# Minibinder mutants against a Burkholderiaceae response regulatory domain-containing protein

The target was a response regulatory domain-containing protein from Burkholderiaceae.

Target sequence: MNKRAYESSTAQCALWNRRQLRLEREARRVLVASTERALAESLVKLFDLKGFPARFVADVSSLRHSVSEWQPHVLFIDTRLGGCANYALVRELRAHREDANRLVVAMSGFLPEEPLAALKEAGYDGHCRRPCPVWQMTDILDEFFACHLVR

Starting binder sequence: GLTPREFAERITALYYEGGISEADWIKLNRVSVVLLASDPGVKKEILRAAIEEYKDNPPVVEVLQRALDN

Predicted complex (target, then binder):
Amino acid sequence: MNKRAYESSTAQCALWNRRQLRLEREARRVLVASTERALAESLVKLFDLKGFPARFVADVSSLRHSVSEWQPHVLFIDTRLGGCANYALVRELRAHREDANRLVVAMSGFLPEEPLAALKEAGYDGHCRRPCPVWQMTDILDEFFACHLVR
Amino acid sequence: GLTPREFAERITALYYEGGISEADWIKLNRVSVVLLASDPGVKKEILRAAIEEYKDNPPVVEVLQRALDN
């Protein structure tokens, strides 16, 4: 397990791929894909207050539409979205040329822990273990966008 | 006193200890976001209302009271 800035916060969130994105503008769009509406609304509100335009979707169809039309730069995807494990969906997202420009973070099960190898193999770049620490998720956004906006 | 972030961290710790349900964790984390966006007077009213709602859960009240004591 790599040591990172957010591991000082008890290892609930980690990235194993820090994507090198080419951002042509001040790009900070964040999409939250979750069936837990109250949590997703809180995340969107917090991200917006932190300066990250954010939206949420509650199903696979809406996720595909939003990725295509809105082109988010960071996706937080609940691994329960679409029923049982949604690994095929993430593989599909990664197969498109434009998805190389996105960070994809799993909102994953913790008790029991979803296998890290399966998340990595599906194409997730990191995870936040449920119950996802909303403030640690903003740390991911701060660090990710700071690293990519200067380049 | 507790910042909204520190409040949310304490609430998450209570969840891991089995002291609150996931539904209560979601509600209390939402409080942390609202506190961030609220004026000081509104923050106090939100916290006092939450203390009354959770009065039968002393660990939660303790966290809420620490946030109120800012």

Nothing here was measured: every structure and every effect on binding was computed.

## Helix 1 against the target's Pro131 and Trp135

Provided the binder's arginine 5 was changed to methionine, its predicted hold on the target loosened greatly. Arg5 had rested against the target's Trp135 and formed a salt bridge with its Asp139. The mutant could not be placed reliably on the target, so there were no new contacts to explain the drop. The starting design remained the incumbent, the best design so far.

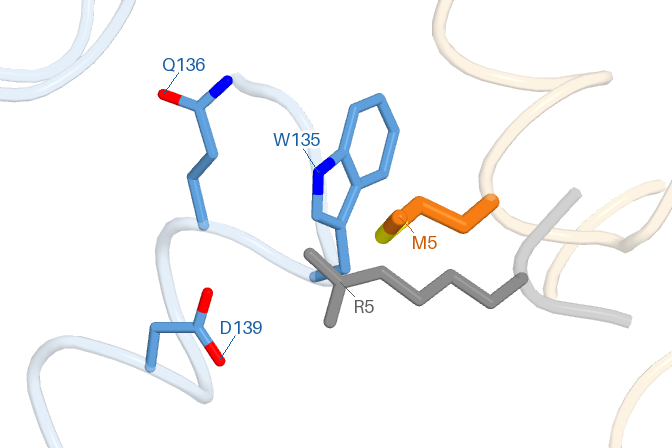
Binder arginine 5 to methionine near target Trp135 and Asp139, with the old side chain in gray, the new one in orange and target residues in blue. Dashes in these pictures mark polar contacts in a single prediction; some don't hold up in repeat predictions, and the text doesn't count them.

For the tyrosine 15 to alanine mutant, predicted affinity improved. The binder's Tyr15 had lain against the target's Pro131, which Ala15 only grazed. On binder helix 2, Glu22 gained a salt bridge with target Arg80, and Trp25 and Asn29 met target Val134, although Ser32 lost its hydrogen bond to target Trp135. Removing the bulky ring may have let that helix settle more favorably. This mutant became the incumbent.

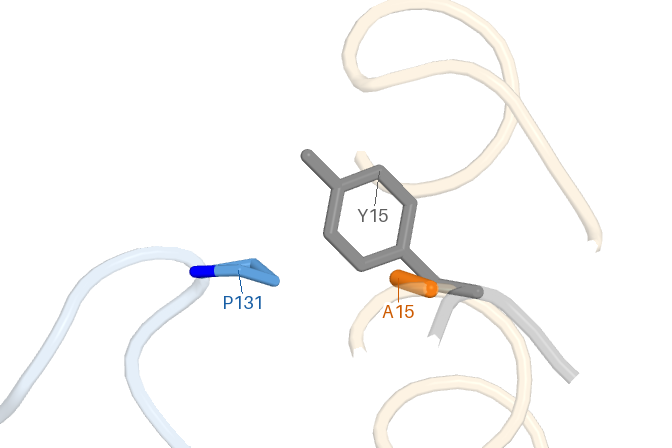
Binder tyrosine 15 to alanine beside target Pro131.

The alanine 8 to asparagine mutant was predicted to bind better than that incumbent. Binder Ala8 had hardly reached the target's Trp135, whereas the longer Asn8 packed against it. The binder's Pro4 and Ser32 also picked up contact with that ring, while Leu36 lost it. The amide probably filled space that a methyl group left open. Asn8 was carried forward with Ala15.

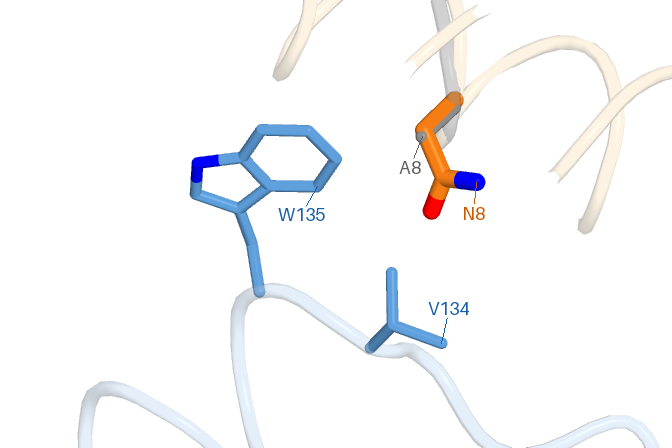
Binder alanine 8 to asparagine beside target Val134 and Trp135.

With asparagine 8 changed to serine, the binder's modelled hold loosened. Ser8 only brushed the target's Val134 and Trp135. Binder Pro4 and Ser32 came away from Trp135 as Leu36 returned to it, and binder Asn29 left Val134. Like alanine, serine seemed too short to support the packing seen with asparagine, and the incumbent kept Asn8.

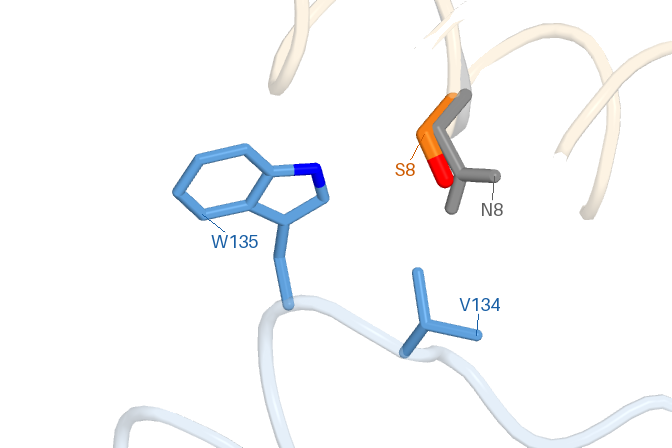
Binder asparagine 8 to serine beside target Val134 and Trp135.

## Helix 2 against the target's Leu39 and Leu46

For the valine 33 to leucine mutant, computed affinity declined sharply. Binder Val33 had sat against the target's Lys45 and Leu46; Leu33 kept Leu46 but traded Lys45 for Ser42. Binder Leu36 shifted from target Leu49 to Trp135, and binder Pro4 and Ser32 lost that tryptophan. Both side chains are hydrophobic, so shape was the likely problem, with the longer leucine displacing its neighbors. Val33 stayed.

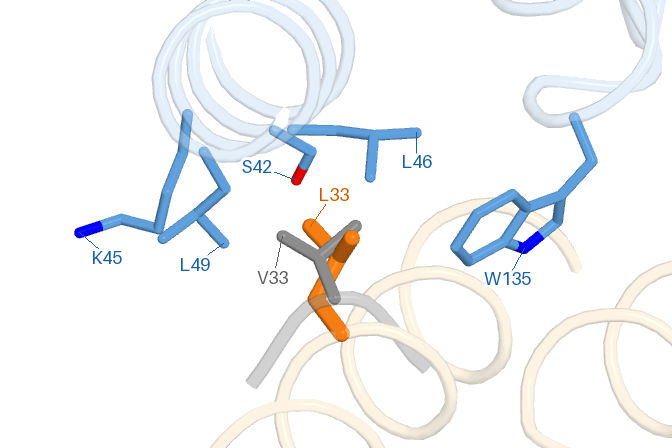
Binder valine 33 to leucine among target Ser42, Lys45 and Leu46.

Changing tryptophan 25 to methionine gave a mutant expected to bind far worse. The binder's indole had spanned the target's Leu39, Pro131, Cys132 and Val134, and Met25 retained only Pro131. Binder Asn29 gained a hydrogen bond to the target's Cys132 backbone, and binder Ser32 one to Trp135, but packing on target Trp135 and Leu49 was rearranged. A thin, flexible chain apparently could not replace a broad ring bridging the target's helices and loop. Trp25 was retained.

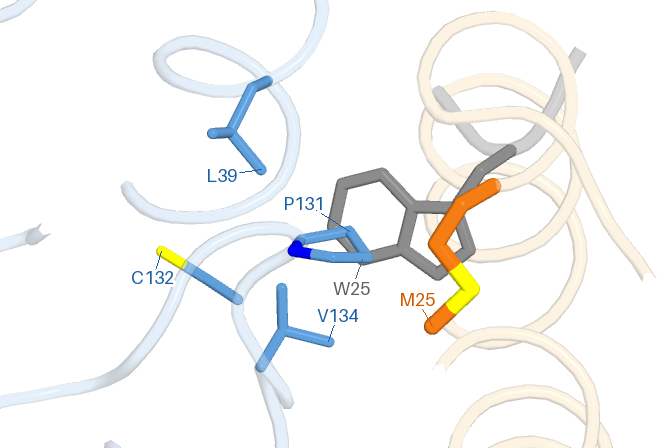
Binder tryptophan 25 to methionine among target Leu39, Pro131, Cys132 and Val134.

## Around the target's Asp139, Ala38 and Leu49

Once arginine 5 was changed to isoleucine, the predicted hold slackened. Binder Ile5 still leaned on the target's Trp135 but could not pair with its Asp139, and binder Asn29 lost contact with target Val134. This mutant alone could not separate the loss of charge from the arrival of a branched hydrophobic side chain. The incumbent stood.

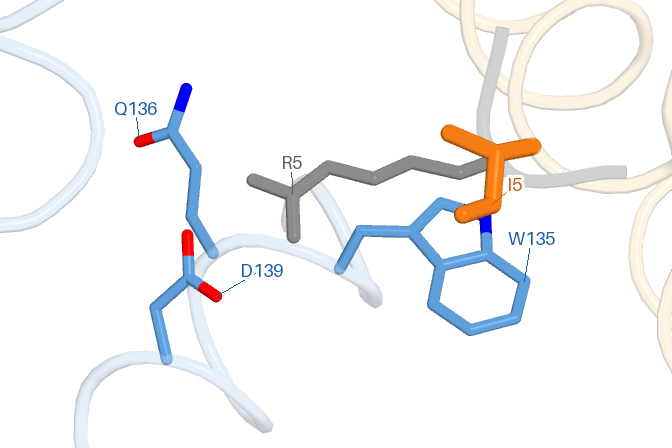
Binder arginine 5 to isoleucine near target Trp135, Gln136 and Asp139.

For the isoleucine 26 to lysine mutant, modelled affinity fell steeply. Binder Ile26 had covered the target's Ala38 and Leu39. Lys26 instead formed a salt bridge with target Glu36, while the one between binder Glu22 and target Arg80 disappeared. The mutant thus exchanged one ion pair for another and gave up hydrophobic packing, which was probably the costly part. It was not carried forward.

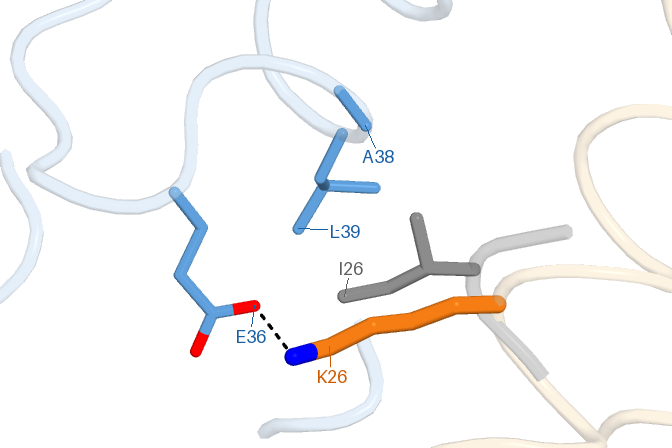
Binder isoleucine 26 to lysine near target Glu36, Ala38 and Leu39.

The leucine 36 to arginine mutant was predicted to bind much more weakly. Binder Leu36 had rested on the target's Leu49, but no trustworthy arrangement of the complex emerged with Arg36. A charged group may be poorly tolerated beside that leucine, though there were no contacts to confirm this. The incumbent kept Leu36.

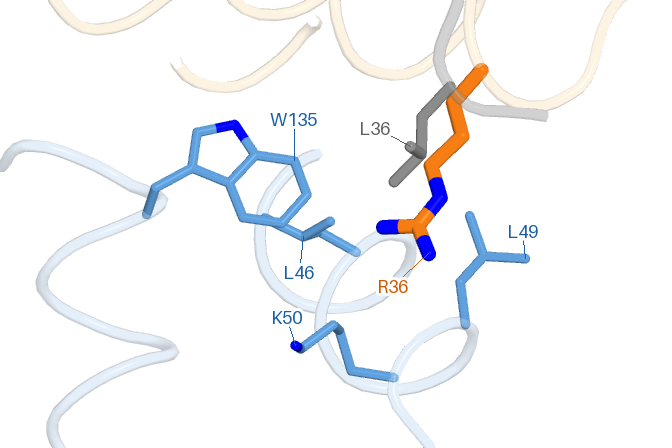
Binder leucine 36 to arginine near target Leu46, Leu49, Lys50 and Trp135.

## From the target's Pro131 loop to Leu49

Provided tyrosine 16 was changed to isoleucine, the binder's computed hold tightened. Tyr16 had touched the target's Gln12, Phe110 and Pro131 and hydrogen-bonded to the backbone of its Arg129 and Pro131. Ile16 kept only the packing against Gln12 and Pro131. However, binder Asn8 gained a hydrogen bond to the target's Val134 backbone, and binder Thr12 reached target Cys132. The smaller residue may have let helix 1 seat better along the loop. Ile16 joined Asn8 and Ala15 in the new incumbent.

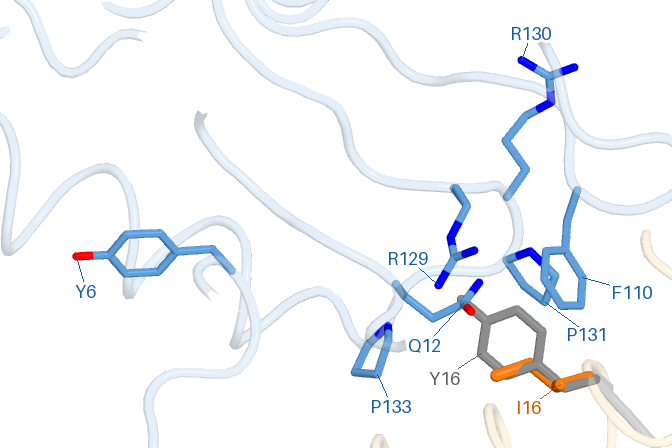
Binder tyrosine 16 to isoleucine among target Gln12, Phe110, Arg129 and Pro131.

For the leucine 36 to methionine mutant, predicted affinity held roughly steady. Binder Met36 preserved the contact with target Leu49 and extended to target Lys50 and Trp135, with no clear benefit. Taken with the arginine result, this suggested that hydrophobic contact with Leu49 was what mattered here. The mutation was not adopted.

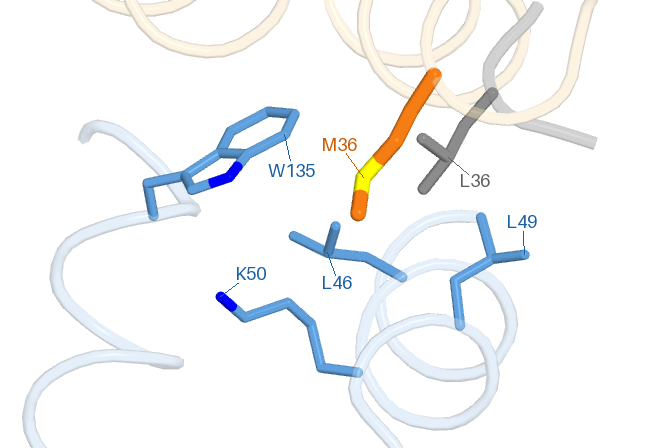
Binder leucine 36 to methionine near target Leu49, Lys50 and Trp135.

## Helix 1 along the target's Pro133 and Trp135

Changing asparagine 8 to phenylalanine was predicted to weaken binding greatly. Binder Phe8 lay against the target's Val134 and Trp135 but had no side-chain group to hydrogen-bond with the Val134 backbone. Binder Thr12 lost target Pro131 and Cys132, and binder Ser32 lost Trp135, although binder Trp25 regained Cys132. The ring was probably too large for a site that suited a medium-sized polar residue. Asn8 stayed.

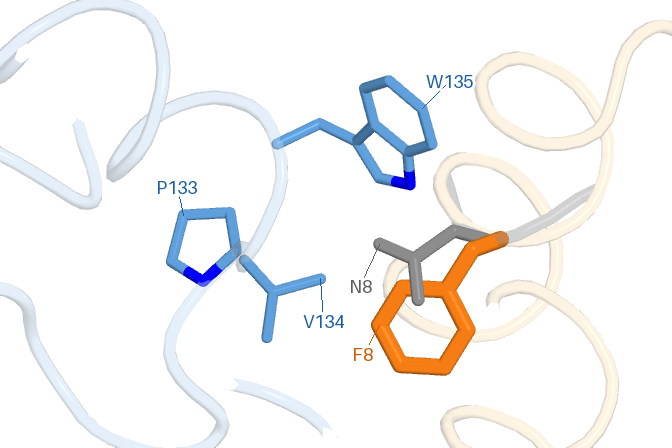
Binder asparagine 8 to phenylalanine beside target Pro133, Val134 and Trp135.

When arginine 5 to isoleucine was repeated, now alongside Ile16, the modelled hold loosened again. As before, binder Ile5 kept target Trp135 and lost the salt bridge with target Asp139. This time the accompanying loss was between binder Ser32 and Trp135. The incumbent was unchanged.

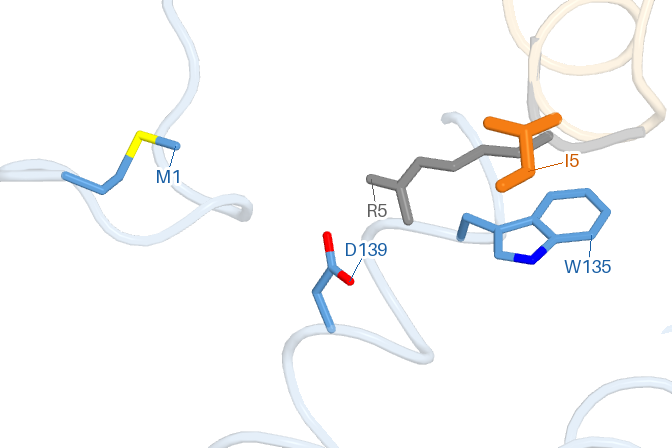
Binder arginine 5 to isoleucine near target Met1, Trp135 and Asp139.

For the arginine 5 to alanine mutant, computed affinity stayed about level. Binder Ala5 still contacted target Trp135, and nothing else changed beyond the loss of the pairing with target Asp139. That salt bridge therefore appeared dispensable, at least in this incumbent. Isoleucine and methionine may instead have suffered from how their hydrophobic bulk fitted the site. Arg5 was kept.

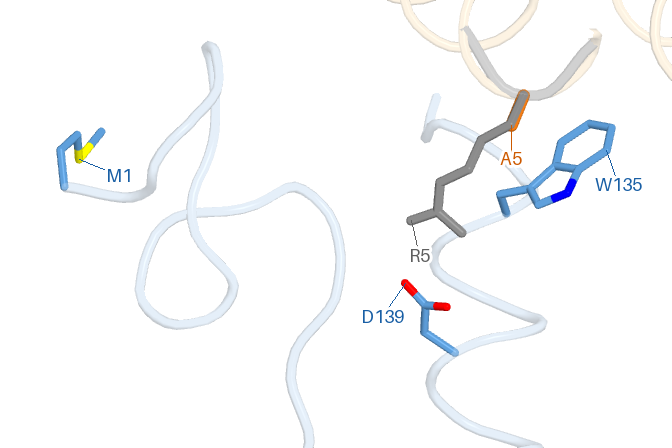
Binder arginine 5 to alanine near target Met1, Trp135 and Asp139.

The threonine 12 to isoleucine mutant was expected to bind far more weakly. Binder Thr12 had nestled against the target's Pro131, Cys132 and Pro133, whereas Ile12 met only Pro133. Target Val134 lost both its hydrogen bond with binder Asn8 and its contact with binder Trp25, which picked up Cys132. The larger side chain plausibly wedged helix 1 away from the loop. Thr12 remained.

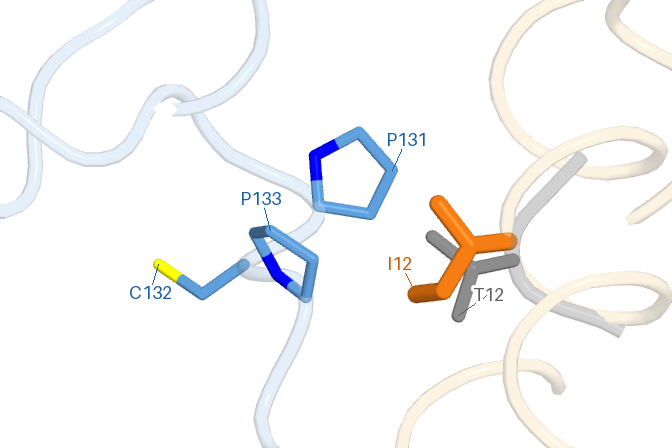
Binder threonine 12 to isoleucine beside target Pro131, Cys132 and Pro133.

With glutamate 9 changed to methionine, the predicted hold was much the same. Binder Glu9 had only skimmed the target's Pro133, and Met9 made similarly faint contact with its Thr10 and Pro133. The position seemed too peripheral for this change to matter, and the incumbent stood.

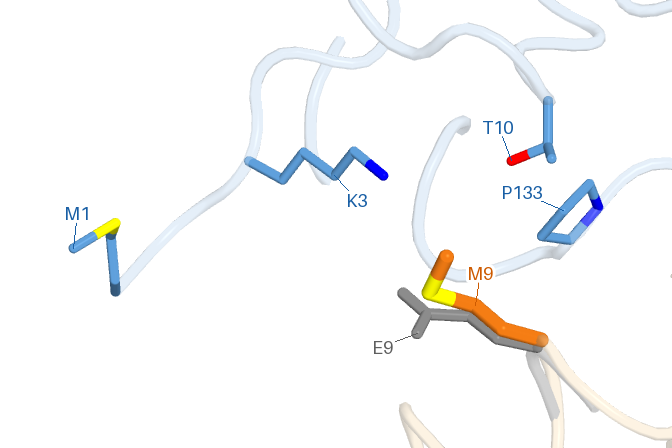
Binder glutamate 9 to methionine near target Thr10 and Pro133.

## The whole interface

The best design combined tyrosine 15 to alanine, alanine 8 to asparagine and tyrosine 16 to isoleucine. It was predicted to bind far better than the start, and its interface was modelled with confidence.

Final binder sequence: GLTPREFNERITALAIEGGISEADWIKLNRVSVVLLASDPGVKKEILRAAIEEYKDNPPVVEVLQRALDN

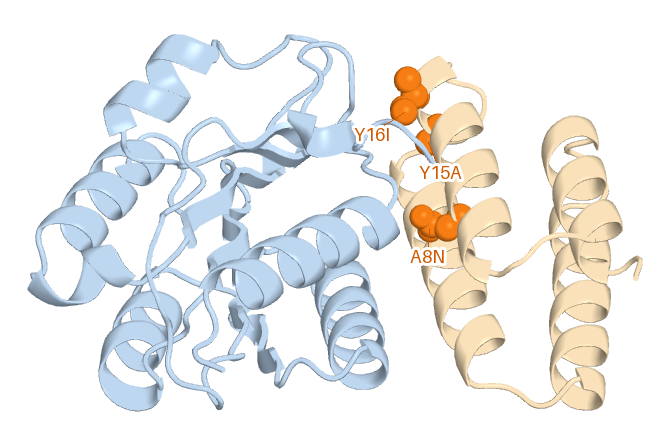
The final complex, with the target in pale blue, the binder in pale orange and the side chains that differ from the start as orange spheres.

On binder helix 1, the predictions favored modest side chains along the target's Pro131 to Trp135 stretch. Asparagine at position 8 packed on Trp135 and bonded to the Val134 backbone, threonine at 12 fitted the loop, and alanine at 15 and isoleucine at 16 both outdid tyrosine. Position 5 accepted arginine or alanine, and position 9 glutamate or methionine.

On binder helix 2, they favored hydrophobic residues of particular shapes: a broad tryptophan at 25 between target Leu39 and Pro131, isoleucine at 26 over target Ala38 and Leu39, a compact valine at 33 against target Lys45 and Leu46, and leucine or methionine at 36 against target Leu49.

The predictions argued against lysine at binder position 26, arginine at 36, extra bulk at 12 or 33, a slimmer residue at 25, methionine or isoleucine at 5, and either a very small side chain or an aromatic ring at 8.